# Substitutions in a minibinder against FliT

The target is the flagellar protein FliT from Glaciimonas.

Target sequence: MEDKSEILHCYEKMLLLTAKMLALANAGEWDAMSSVEAEFRACVEQLKTIVPSDNLSAEQLQYKKQMLQQILADDAQIRHLMMPEMTRLGDLLGYLRQRQNVNHAYGY

Starting binder sequence: MEENEDEESEEEKYAKSKFSILSRLFIQYIKYDALLEYNYVKDQKNNGGATEEEVEEAKKIAEAALAL

Here is the predicted structure of the unmutated complex.
Amino acid sequence: MEDKSEILHCYEKMLLLTAKMLALANAGEWDAMSSVEAEFRACVEQLKTIVPSDNLSAEQLQYKKQMLQQILADDAQIRHLMMPEMTRLGDLLGYLRQRQNVNHAYGY
Amino acid sequence: MEENEDEESEEEKYAKSKFSILSRLFIQYIKYDALLEYNYVKDQKNNGGATEEEVEEAKKIAEAALAL
Repeated sequence: MEDKSEILHCYEKMLLLTAKMLALANAGEWDAMSSVEAEFRACVEQLKTIVPSDNLSAEQLQYKKQMLQQILADDAQIRHLMMPEMTRLGDLLGYLRQRQNVNHAYGY
Repeated sequence: MEENEDEESEEEKYAKSKFSILSRLFIQYIKYDALLEYNYVKDQKNNGGATEEEVEEAKKIAEAALAL
């Protein structure tokens, strides 16, 4: 293994971060995800500035592809876990607001 | 706090906080997914696994997501 390209290192870090975020999502620890997401975002921003993967060998490109596939799968699973929780919270907020409005009505 | 909302509903305060966090993260993950998918499709085109039309579609999706 002769080169640890900046791109591959970035994807390796992103893979670890998405695995951590997925574990937090499975545990319902949404608050803890914010700092991990900030690290992931920094990696994404770094990727935007890095020379494209044209400099990678065929084996390195296959490695990058495998990591990217796993990152995308983890990301999809994280969003899948978020959606029902967001729906429940949205419904709860709607219910609580409706109850509050009835309590403060002008006497209708 | 003098806000009836806080006193009246610790449950509401908790739900608002979690909903806000999830909403922000969900938008960020939409952006990440679009950007990473574009990179993935570009790599597949170079290796014969995707068409130019698929790359253009992924690029447009990524551009739209960045506007969020």

Every structure and binding outcome here is a prediction from a modeled interface, not a measurement.

1. With Y29L applied, binding to the target is presumably enhanced. In the binder's first helix, Y29 lies against target M21, M33, D75, I78, R79 and M82, whereas leucine keeps only I78 and R79. Fewer contacts do not explain a gain, but this largely nonpolar site may be a poor place for a tyrosine hydroxyl. This variant becomes the current lead.

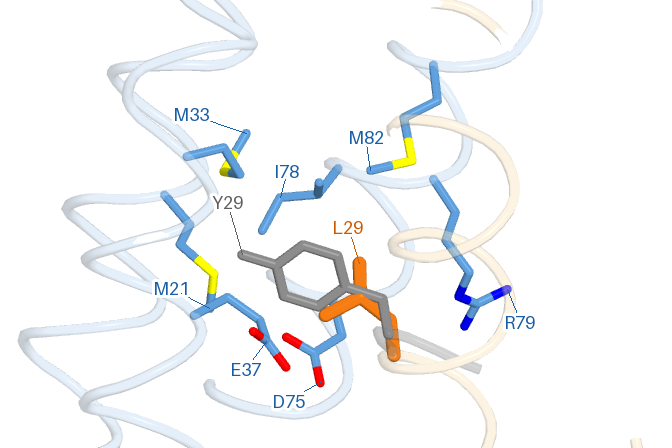
Y29L beside target M21, M33, D75, I78, R79 and M82, with the old side chain gray, the new one orange and the target's residues blue. Only one of the repeated predictions is pictured each time, with dashes for its possible hydrogen bonds; the text counts only contacts that most of the models share.

2. E12A, I30E and Y40R together likely make the binder neither tighter nor looser than the current lead. Binder position 12 still only grazes the target, and position 30 draws back from target R79. Arginine at 40 gives up target K64 and K65, keeps L68 and reaches L72. Losses and gains may offset one another, and none of the three is kept.

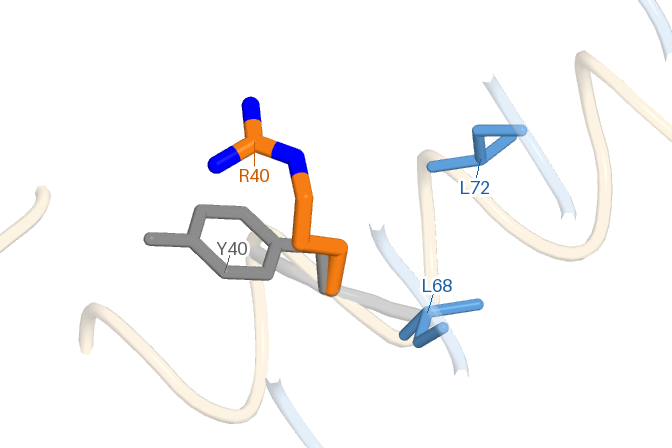
Y40R with target L68 and L72, the old binder laid onto the new pose.

3. The I21V variant's predicted grip on the target is no tighter or looser than before. Both side chains merely brush target S34, so the missing carbon probably contributes little. The binder retains I21.

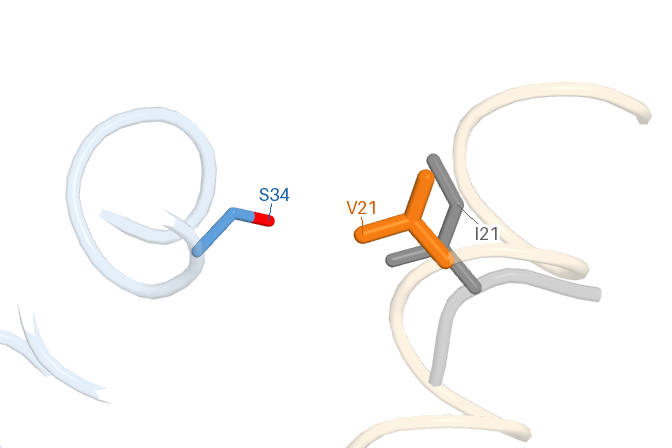
I21V beside target S34.

4. The model suggests that E37N and Y40L leave affinity for the target higher than before. At binder position 37, an acid resting against target L72 becomes a neutral amide with only a light contact. Leucine at 40 keeps target K65 and L68 but lets go of K64, which now hydrogen-bonds to binder N39. Less charge and polarity beside the target's leucines may help, though neither substitution is tested alone. Both enter the current lead.

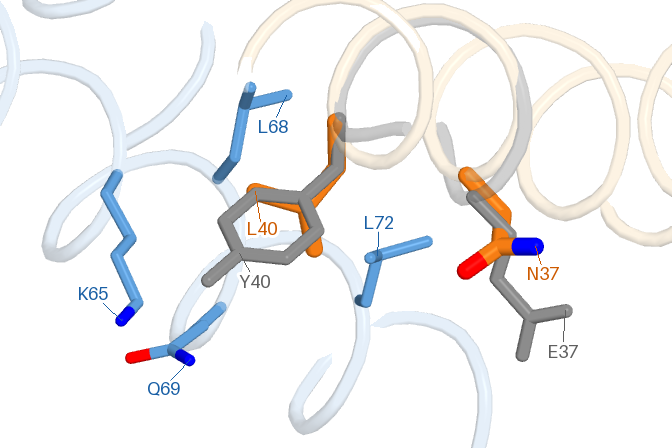
Y40L and E37N with target K65, L68, Q69 and L72, the old binder laid onto the new pose.

5. With N37D applied, binding is predicted to be greatly reduced. The aspartate forms a salt bridge with target K64 in place of asparagine's light contact with L72, but the pose shifts and binder F19 loses target G90. A new ion pair is evidently no guarantee of improvement when the helix sits differently around it. The binder retains N37.

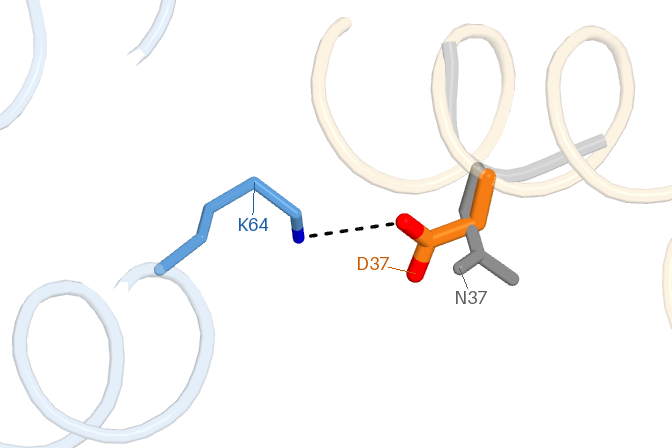
N37D with target K64, the old binder laid onto the new pose.

6. E12N, L25F and D43E likely make the binder much looser than the current lead. Binder position 12 keeps target L96, and position 43 keeps its salt bridge to target K64. The clearest change is at 25, where phenylalanine leaves target E37 for M33, S34 and M82. Binder Q28 also loses target E37, and binder N39 loses its hydrogen bond to K64. The ring may be too bulky here, but the three effects cannot be separated, and all are discarded.

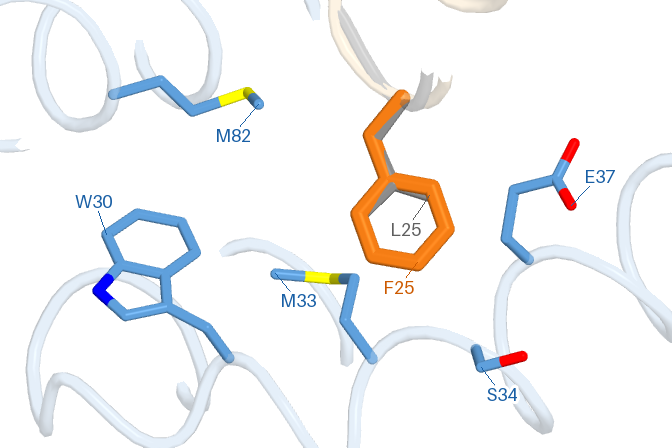
L25F among target W30, M33, S34, E37 and M82.

7. The E12L and I30V variant's modeled grip is essentially unchanged. Leucine at binder position 12 adds target R97 to the existing L96 contact, while valine at 30, like isoleucine, just skims target R79. Both sites appear peripheral, and neither substitution is adopted.

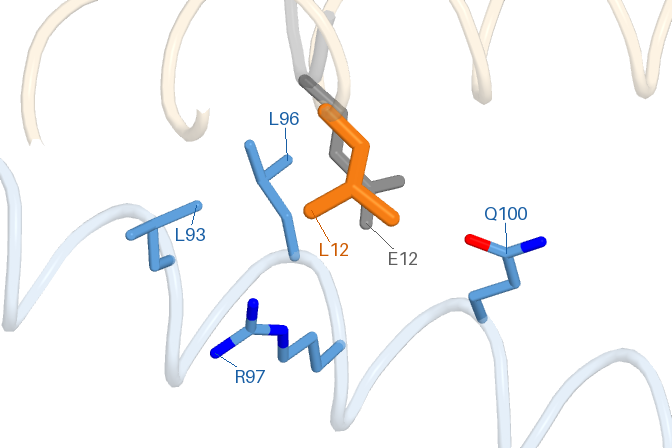
E12L near target L93, L96, R97 and Q100.

8. The model suggests that K16I and N39F leave affinity where it was. Isoleucine at binder position 16 meets target L93 as lysine does. Phenylalanine at 39 trades hydrogen bonds to target Y11 and K64 for a nonpolar contact with L47, perhaps a roughly even exchange. The current lead stands.

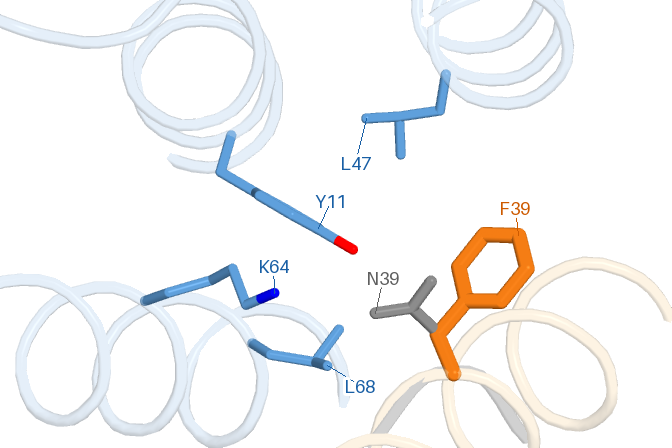
N39F among target Y11, L47, K64 and L68.

9. With E10D applied, binding is presumably maintained. Neither acid makes a lasting contact with the target, so shortening the side chain has little to act on. The binder retains E10.

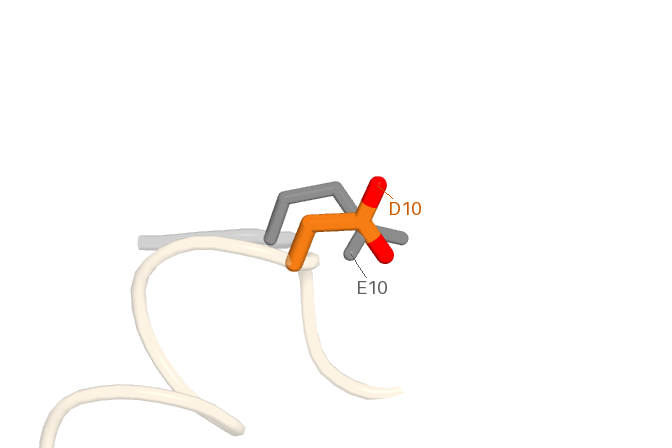
E10D, with no target residue close enough to draw.

10. E2N, E8M and L29F likely make the binder neither tighter nor looser. Binder positions 2 and 8 lie in a loop with no stable target contact. Phenylalanine at 29 adds target M21, M33 and M82 to leucine's current neighbors, D75, I78 and R79. It thus recovers tyrosine's contacts without an apparent penalty, which suggests that the hydroxyl, more than the ring, is the drawback in step 1. None of the three is carried forward.

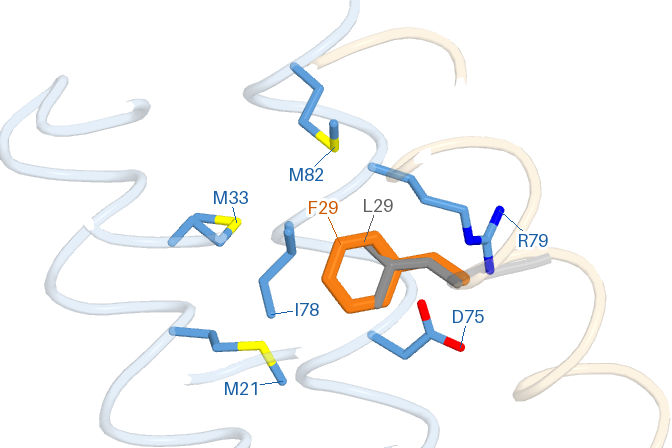
L29F among target M21, M33, D75, I78, R79 and M82.

11. The D33G, D43Q and Q44E variant's predicted grip is tighter than before. Glycine at binder position 33 gives up a salt bridge to target R79 and lies only lightly against L72 and D75. Glutamine at 43 replaces a salt bridge to target K64 with hydrogen bonds to K64 and the backbone of L61, and rests against both residues. Glutamate at 44 turns a faint contact with target K65 into a salt bridge, and far along the helix binder E11 pairs with target R99. The new polar bonds may account for the gain, as may the removal of an acid near target D75, but no single substitution can be credited. All three enter the current lead.

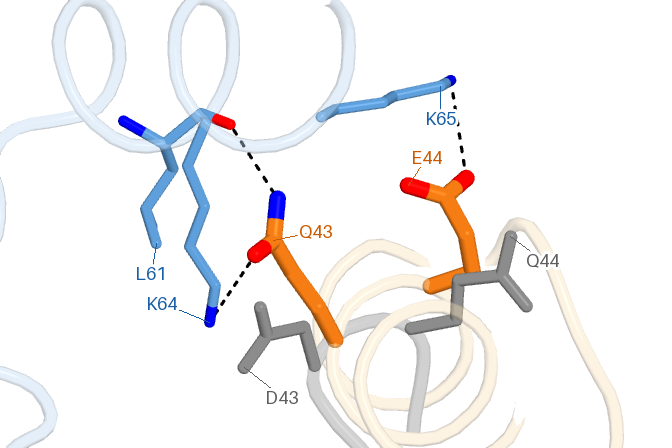
D43Q and Q44E with target L61, K64 and K65.

12. The model suggests that F26Y leaves affinity about the same. Either ring lies against target R79, M82, M83 and M86, and the added hydroxyl finds no new partner. The distant salt bridge between binder E11 and target R99 disappears at no evident cost. The binder retains F26.

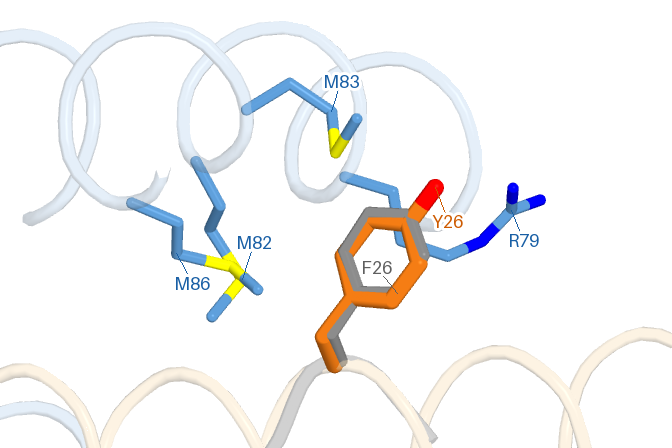
F26Y against target R79, M82, M83 and M86.

13. With A15E, R24F and L25I applied, binding is presumably maintained. Glutamate at binder position 15 keeps target L92 but loses L93, and phenylalanine at 24 reaches target R41 where arginine has no lasting contact. Isoleucine at 25 gains target M33, S34 and M82 while keeping E37, unlike the phenylalanine of step 6. Binder K18 also switches its salt bridge from target D31 to E85. These rearrangements bring no net gain and are not kept.

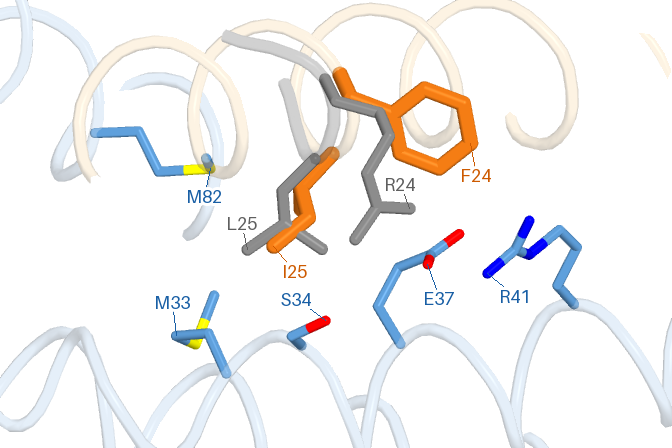
L25I and R24F with target M33, S34, E37, R41 and M82.

14. M1S, K18R and F19Y likely make the binder neither tighter nor looser. Binder position 1 stays clear of the interface, and tyrosine at 19 preserves phenylalanine's contacts with target M86, L89, G90 and L93. Arginine at 18 keeps target D31 and L89, adds W30 and forms a second salt bridge with E85. It also approaches target R88, whose like charge may cancel the benefit. The current lead is unchanged.

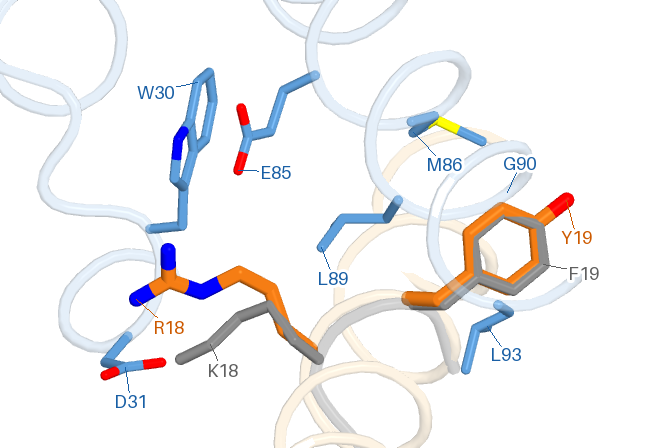
F19Y and K18R with target W30, D31, E85, M86, L89, G90 and L93.

15. The E3V variant's computed grip is much the same as before. This binder loop position forms no persistent target contact as either an acid or a nonpolar residue. The binder retains E3.

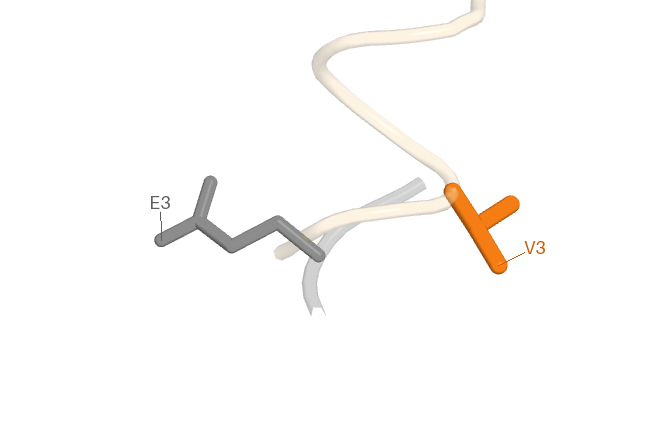
E3V, with the old binder laid onto the new pose and no target residue close enough to draw.

16. The model suggests that E3V, K16V and F19Y leave affinity where it was. Binder position 3 again stays off the target, and tyrosine at 19 again matches phenylalanine's contacts. Valine at 16 keeps target L93 and removes a positive charge near target R97, while target R99 changes partners from binder E11 to E8. Relieving the like-charge pairing brings no apparent benefit in this combination, and none of the three is adopted.

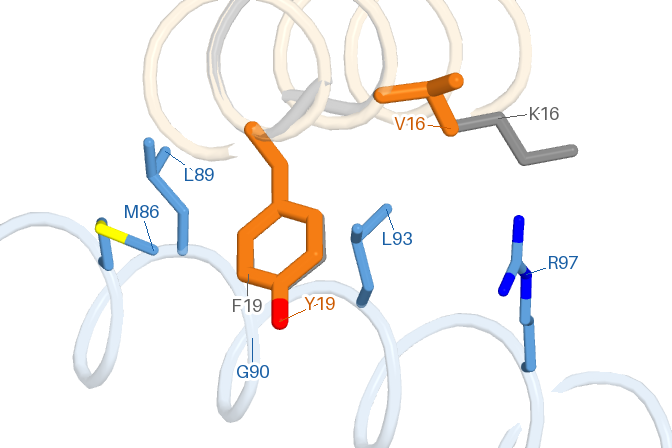
F19Y and K16V with target M86, L89, G90, L93 and R97.

The best design overall is the lead from step 11, which carries Y29L, D33G, E37N, Y40L, D43Q and Q44E. It is predicted to bind far better than the starting design, with a confidently modeled interface.

Final binder sequence: MEENEDEESEEEKYAKSKFSILSRLFIQLIKYGALLNYNLVKQEKNNGGATEEEVEEAKKIAEAALAL

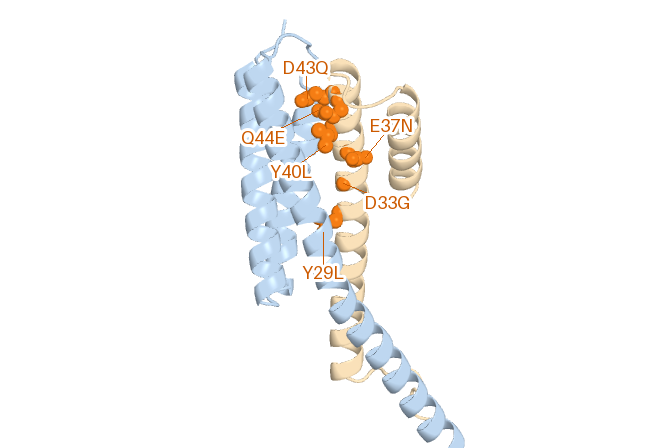
The whole final complex, with the target pale blue, the binder pale orange and the side chains that differ from the start shown as orange spheres.

For this target, the predictions favor one long helix with a nonpolar face. Binder F19, L22 and F26 cover the methionine- and leucine-rich surface around target M82, M86, L89 and L93, and tyrosine appears acceptable at 19 or 26. Position 25 accommodates leucine or isoleucine, while 29 suits a nonpolar side chain without a hydroxyl, either leucine or phenylalanine. Binder Y32 hydrogen-bonds to target E37 and lies against F40, R41 and V44, and binder L36 meets target M14, F40 and L68. Like L22, these two are never varied, so their roles rest on modeled contacts alone.

Further along the helix, the predictions favor glycine at 33, a neutral amide at 37 and leucine at 40, followed by glutamine at 43 for target L61 and K64 and glutamate at 44 for target K65. Each of these is supported as part of a combination. The clearest thing to avoid is aspartate at binder position 37, with tyrosine at 29 a lesser liability and the combination of E12N, L25F and D43E also strongly disfavored. Substitutions in the binder's N-terminal loop, or ones that simply add contacts at the edge of the interface, offer little predicted gain.